Biochemist: The target is a BlaI/MecI/CopY family transcriptional regulator from Iamiaceae: MAERRPTGTLERAVLECVWAAPDGATPGDVRAALGEDLAYTTVMTILRRLWQKDLLTREKRGRAHLYRAKVSEAEFAASGMHRALSTATDGPAALSRFVGGLSEEDERALRQILEELDG

The starting binder is a nanobody: QVKLEESGGGLVQAGRSLRLSCAASEHIDGYDTVGWFRQAPGKERESVAVIFIFIPRISYADSVKGRFTISRDNAKKTLYLQMNSLKPEDTAVYYCAALGVDDIFSDSWGQGTQVTVSS

Co-folded model of the target and the binder:
């Protein structure tokens, strides 16, 4: 039997489809990208939720809306990192563990980013 | 799950101002966005003003830009909407909401407060 995706997981997949569409995406475009076993109305509902959350803009195009990302994938990823630090009981310890897990290449990149912010 | 309570709605003459308040039962750091939404009779609920909690970005509907101002008092766990130069078109039920994309936190909506603007 086909299983329905959890709303939060599908909501993220829809958002990723819109990020991949710099010229915007209709519900039909998203449905085509994710698999047409999804109901069109389900995709419309999720796009409307993302728009209500101000993650997307929309404009009317005939009978449907064209949705565009208002918050970039990088901005959204950074917001998730800030939230994780903000909700950690010991934010500095969490950050230390994160940095300690970086590859040498990623650690070097982080050092350069921090130096540029100081400059 | 946070509980949200709106207040400050009422009947007001066009050109006048109202200030809406939304009290949260606890801090909203676990959500992605918080904001004000409205629904006029026979219309879809739309965003009015939205704050991204971890991105320095505030968004307003085009119809309210320059007239409405959203603000947040973290110490009081309260969100405000200052509505100036009110028009009959602003008549709607106004909702406060704290919204997330992932399954970690459920969306939370207030009960709504009626704003009626007479000509």
């Amino acid at each position: 039997m086909a299983e329905r995706r959890p709303t939060g997981t599908l909501e993220r997949a829809v958002l990723e489809c819109v990020w991949a569409a710099p010229d915007g995406a209709t519900p039909g475009d998203v449905r085509a990208a994710l698999g047409e076993d999804l109901a069109y109305t389900t995709v419309m509902t999720i796009l409307r939720r993302l728009w209500q959350k101000d993650l997307l803009t929309r404009e009317k195009r005939g009978r449907a809306h064209l949705y565009r990302a208002k918050v970039s994938e990088a901005e959204f990823a950074a917001s998730g990192m800030h939230r994780a630090l903000s909700t950690a009981t010991d934010g500095p310890a969490a950050l230390s563990r994160f940095v300690g897990g970086l590859s040498e290449e990623d650690e070097r990149a982080l050092r350069q980013i921090l130096e540029e912010l100081d400059g | 799950q946070v509980k949200l309570e709106e207040s400050g709605g009422g009947l007001v003459q066009a050109g006048r101002s109202l200030r809406l308040s939304c009290a949260a039962s606890e801090h909203i750091d676990g959500y992605d966005t918080v904001g004000w939404f409205r629904q006029a009779p026979g219309k879809e609920r739309e965003s009015v003003a939205v704050i991204f909690i971890f991105i320095p970005r505030i968004s307003y509907a085009d119809s309210v830009k320059g007239r409405f101002t959203i603000s947040r008092d973290n110490a009081k766990k309260t969100l405000y909407l200052q509505m100036n130069s009110l028009k009959p078109e602003d008549t709607a039920v106004y909702y406060c909401a704290a919204l997330g994309v992932d399954d970690i936190f459920s969306d939370s909506w207030g009960q709504g407060t009626q704003v009626t603007v007479s000509s």

How does it sit?

Structural biologist: Every structure and binding effect here comes from computation rather than measurement. Numbering runs sequentially along each chain. In CDR2, the binder's F54 lies along a target helix at S79, H82, R83 and S86, while F52 covers target D54, L55 and V71. Salt bridges join binder D32 to target R83, binder R57 to target E75, and binder D107 to target K53.

Biochemist: Will the target be bound less tightly after F54L, S59A and D107Q?

Structural biologist: Yes, far less tightly by prediction, and no reliable pose emerges. The swaps remove the ring on the helix, the hydroxyl bonding to target D54 and K70, and the charge pairing with target K53. Any of these losses could matter.

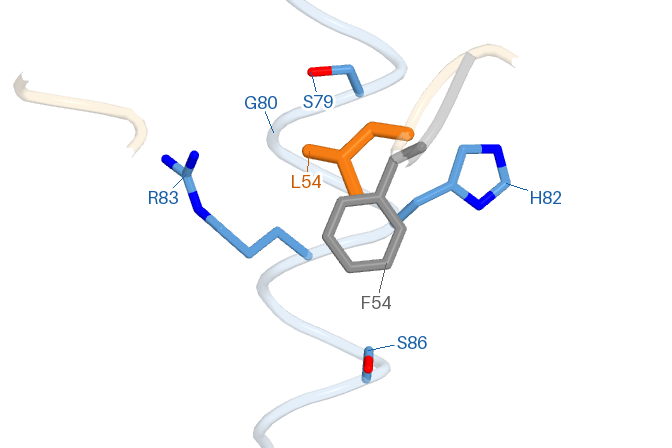
F54L overlaid on the earlier pose near target S79, H82, R83 and S86, with the old side chain gray, the new orange and target residues blue. Here and below, any dashes link polar atoms that lie close in one sampled model; the text counts only contacts that most of the models share.

Biochemist: Give me a call on T33F with F54L: keep, cut, or indifferent?

Structural biologist: Cut; predicted binding worsens sharply, with no settled pose. T33, in CDR1, only grazes target K53, and phenylalanine may not fit there. F54L recurs, which makes the missing ring a suspect.

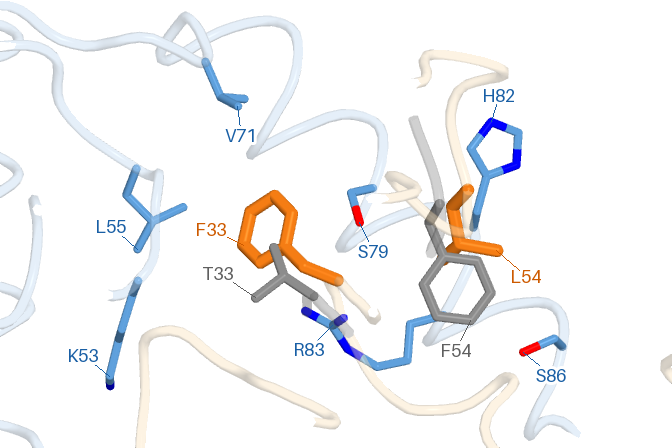
T33F and F54L with target K53, S79, H82, R83 and S86.

Biochemist: After F52H and D103P, how well does this binder bind?

Structural biologist: Probably better than before, in the model. Histidine gives up target L55 and V71 but hydrogen-bonds to the target's K53 backbone, which phenylalanine's side chain cannot do. In CDR3, proline trades a backbone bond to target G8 for contact with target R49. The binder shifts, its D32 gaining target K53 and its R57 losing target E75. The pair shares the credit, and this becomes the working design.

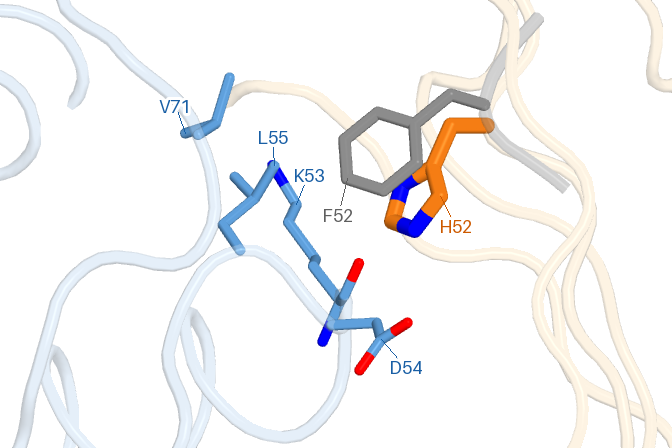
F52H with target K53, D54, L55 and V71.

Biochemist: Are D32S and I55R something I'd regret ordering, binding-wise?

Structural biologist: Probably; expected binding gets much worse, and the pose is unresolved. Serine cannot replace D32's salt bridges to target K53 and R83. Arginine also puts a long, charged chain where isoleucine brushes target L55 and V71.

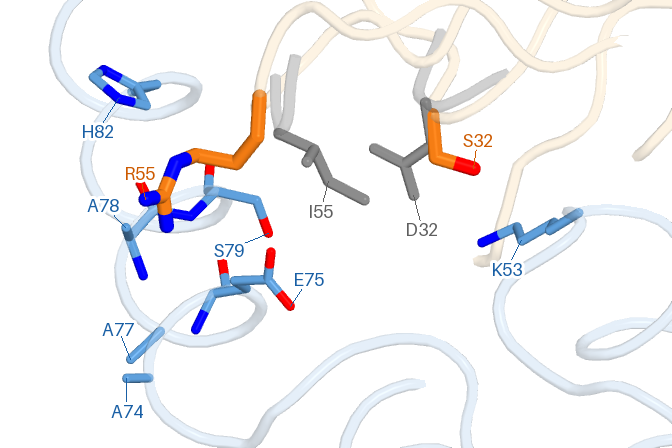
D32S and I55R overlaid on the earlier pose near target K53, E75, S79 and H82.

Biochemist: With T33I and D102E, would the binder hold the target more firmly?

Structural biologist: No, about as firmly, the model suggests. Isoleucine rests against target K53 as threonine does, and the acid at 102 moves from skimming target T7 and R49 to skimming F76 and R83. Gains and losses elsewhere seem to cancel, so the working design stays.

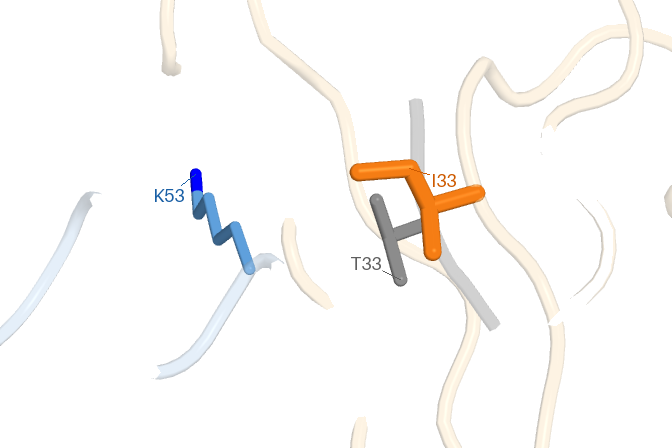
T33I beside target K53.

Biochemist: Will the target be bound less tightly after L99I and S106H?

Structural biologist: Yes, less tightly, as predicted. In CDR3, L99 touches target Q52 and K53, while isoleucine keeps only K53, perhaps because it branches nearer the backbone. Histidine loses serine's faint contact with target R49. The pose shifts, and binder D32 and T33 let go of target K53.

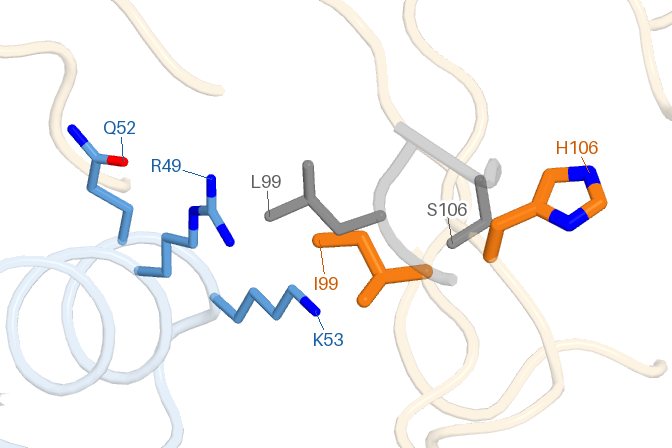
L99I and S106H with target R49, Q52 and K53.

Biochemist: Your call on F54Y, I55V and G100E?

Structural biologist: Cut; computed binding worsens. Tyrosine stays on the helix but misses target S86, valine meets target E75 and S79, and glutamate gains a salt bridge to target R83 while losing a backbone bond to target R49. The binder shifts and sheds several links to target K53, which may outweigh the new bridge.

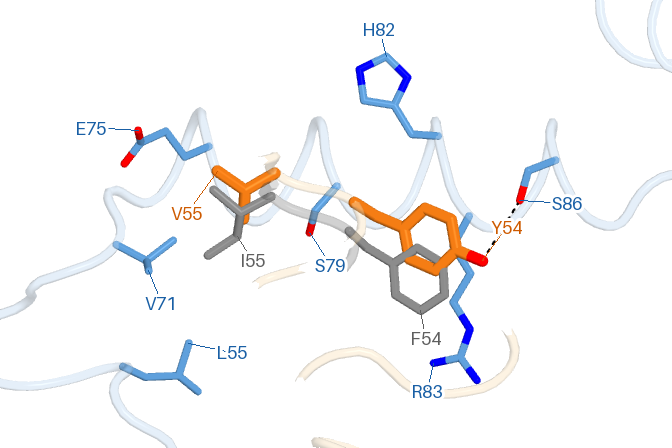
F54Y and I55V with target V71, E75, S79, H82, R83 and S86.

Biochemist: How well does it bind after L99P and V101I?

Structural biologist: Probably less well, going by the prediction. Proline leaves target Q52 and scarcely reaches K53. Residue 101 moves from target R83 to the hydrophobic L55 and F76, a sensible match that apparently cannot compensate in the shifted pose.

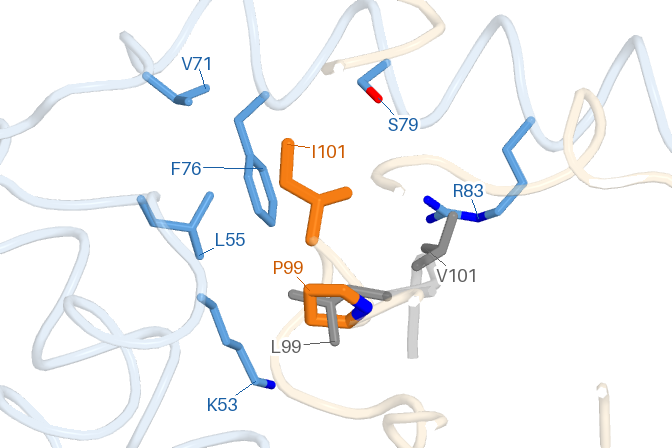
L99P and V101I near target K53, L55, F76 and R83, with the old binder overlaid on the new pose.

Biochemist: Would I regret ordering F54M with L99G?

Structural biologist: Probably; predicted binding falls steeply, with no dependable pose. Methionine is greasy but lacks a flat face for the helix, and glycine leaves no side chain against target Q52 and K53.

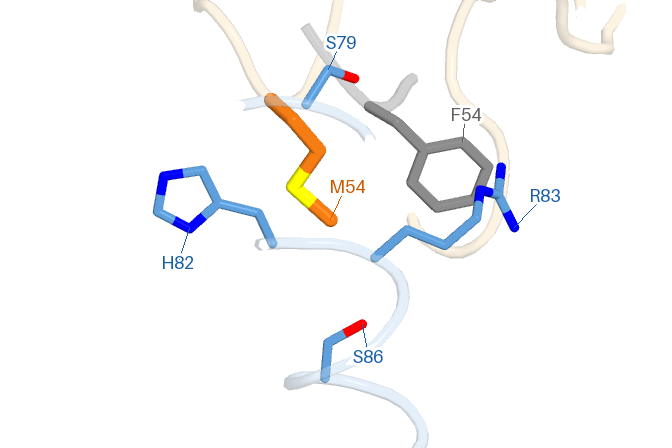
F54M with target S79, H82, R83 and S86.

Biochemist: Would F54Y, V101W and I104S give a firmer hold?

Structural biologist: Yes, a firmer modelled hold, and this becomes the working design. Tyrosine keeps phenylalanine's helix contacts, and residue 104 has no lasting contact either way. Where valine touches target R83, tryptophan spreads across target L55, V71, F76 and S79. Covering that largely hydrophobic patch is my likeliest explanation, though the pose also shifts and binder R57 regains target E75.

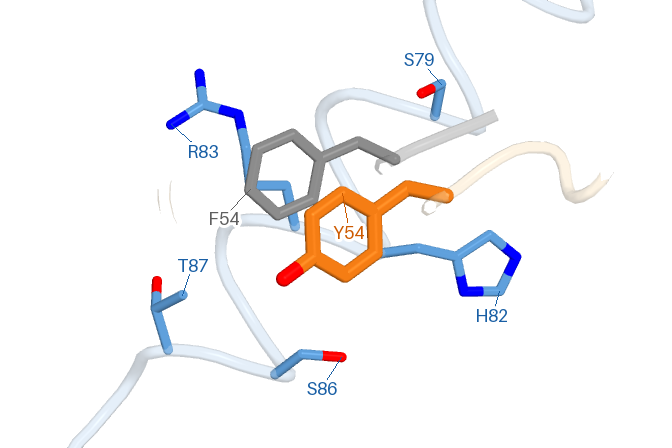
F54Y with target S79, H82, R83, S86 and T87.

Biochemist: Will the target be bound less tightly after Y54S and P103T?

Structural biologist: Yes, much less tightly in the prediction. Serine retains only target S79, presumably being too small to span the helix. Threonine just brushes the target, whereas proline sits against its G8 and E11. The binder moves, and its D32 loses target R83.

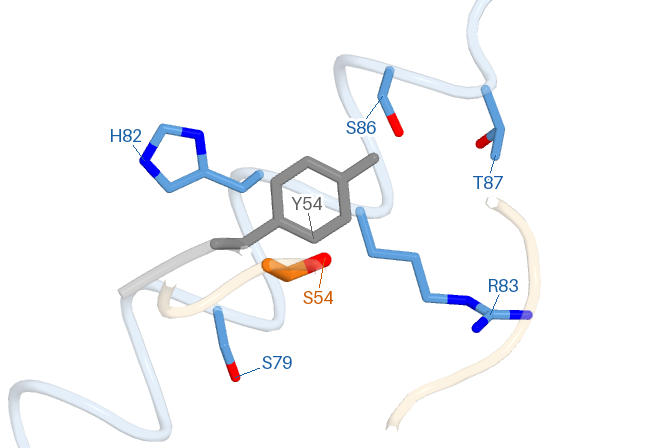
Y54S with target S79, H82, R83 and S86.

Biochemist: Keep, cut, or indifferent on I55L, W101F and P103D?

Structural biologist: Indifferent; computed binding is flat, so none carries forward. Leucine extends from target V71 to E75 and S79. Phenylalanine keeps target L55 and F76 and reaches L15 and L50, so a smaller ring seems workable. Aspartate bonds to the target's L10 backbone but sits near the like charge of its E11, possibly offsetting any gain.

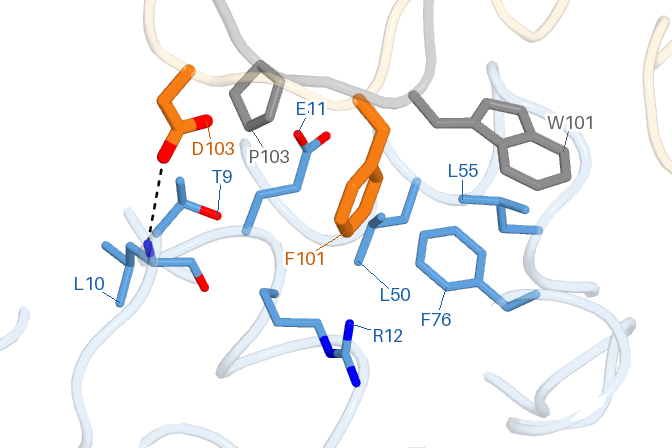
W101F and P103D with target L10, E11, L50, L55 and F76.

Biochemist: After D29Y and Y54E, how well does it bind?

Structural biologist: Probably far less well; the model finds no convincing pose. D29, in CDR1, hardly meets target R83 and T87, so I suspect the lost ring more. Glutamate might seem suited to target R83, but it offers little surface to lay on the helix.

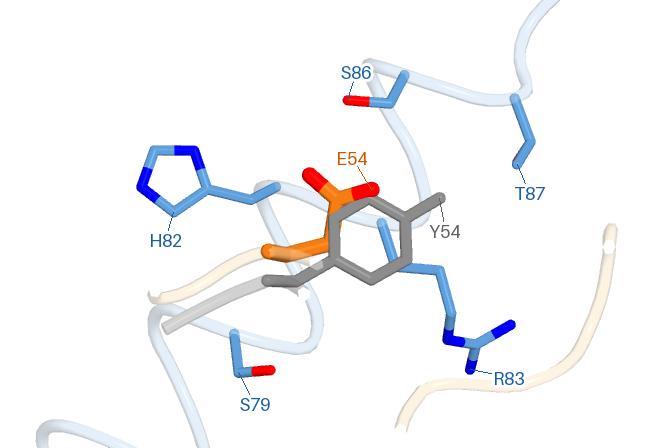
Y54E overlaid on the earlier pose near target S79, H82, R83 and S86.

Biochemist: Would I regret G30A, Y54F and F105G?

Structural biologist: Probably; expected binding gets worse. Alanine loses glycine's slight touch on target R83, phenylalanine misses target S86, and residue 105 makes no stable contact before or after. Binder W101 also leaves target V71. These modest changes don't identify a culprit.

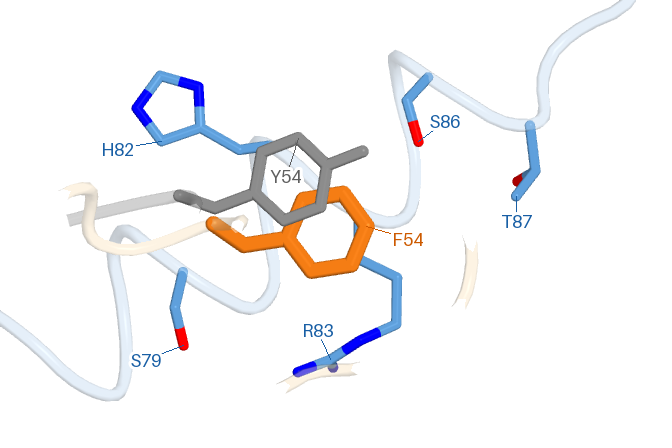
Y54F with target S79, H82, R83 and S86.

Biochemist: Would it hold on more firmly with G30E and R57N?

Structural biologist: No, less firmly, by prediction. Glutamate only skirts target R83 and T87. Asparagine, short and neutral, loses arginine's salt bridge to target E75 and its bond to the target's K70 backbone, which is the likelier cost.

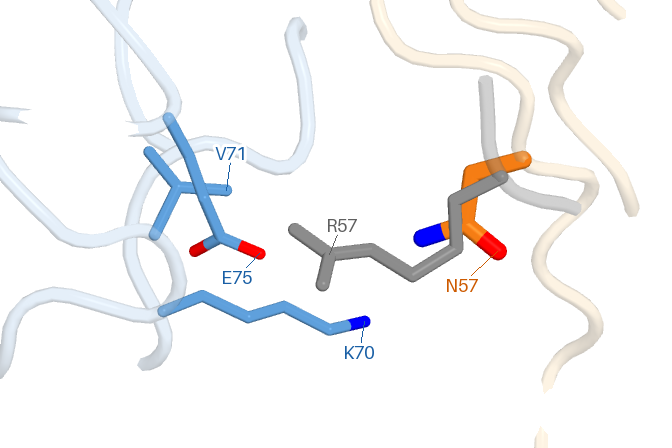
R57N with target K70, V71 and E75.

Biochemist: Will the target be bound less tightly after H52Y and I55L?

Structural biologist: No, more tightly in the model, so both are kept. Tyrosine drops histidine's backbone bond to target D54, but still hydrogen-bonds to that residue and reaches target V71. Leucine moves from V71 onto the target helix at E75, A78 and S79. The two may complement each other, since I55L in other company brings no predicted gain.

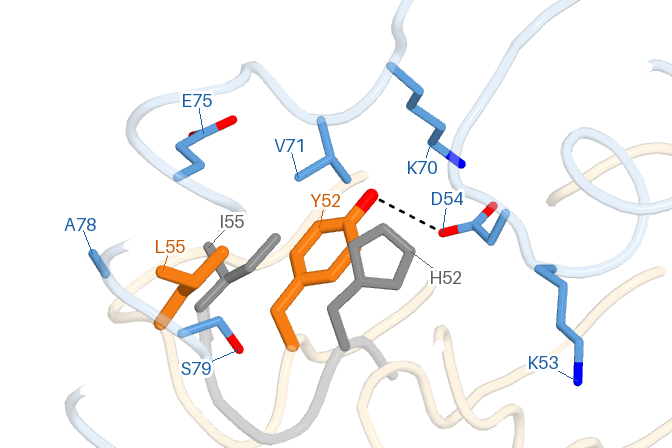
H52Y and I55L with target D54, V71, E75, A78 and S79.

Biochemist: Which design comes out best overall?

Structural biologist: That one, carrying F52Y, F54Y, I55L, V101W, D103P and I104S. Its modelled interface is confident, and its predicted binding is far better than the starting design's: QVKLEESGGGLVQAGRSLRLSCAASEHIDGYDTVGWFRQAPGKERESVAVIYIYLPRISYADSVKGRFTISRDNAKKTLYLQMNSLKPEDTAVYYCAALGWDPSFSDSWGQGTQVTVSS

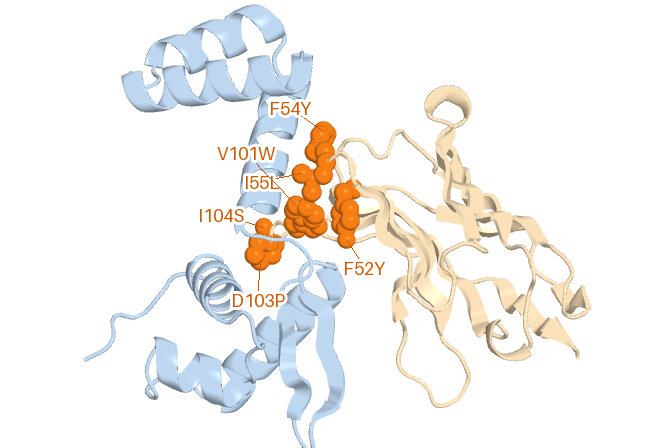
The final complex, with the target pale blue, the binder pale orange and side chains changed from the start as orange spheres.

Biochemist: So what does this target want from a binder?

Structural biologist: The predictions favor an aromatic ring at binder position 54, along target S79, H82 and R83, and another at 101, over target L55 and F76. They favor a hydrogen-bonding ring at 52 beside target D54, with leucine at 55 against the helix. Leucine at 99 stays against target K53, and proline at 103 against target E11. Charges should complement: binder D32 with target R83, binder R57 with target E75, and binder D107 with target K53.

They argue against removing those charges, replacing L99 with isoleucine, proline or glycine, and above all losing the ring at 54, where variants with leucine, methionine, serine or glutamate all fare far worse. Because every variant combines swaps, each preference remains an inference.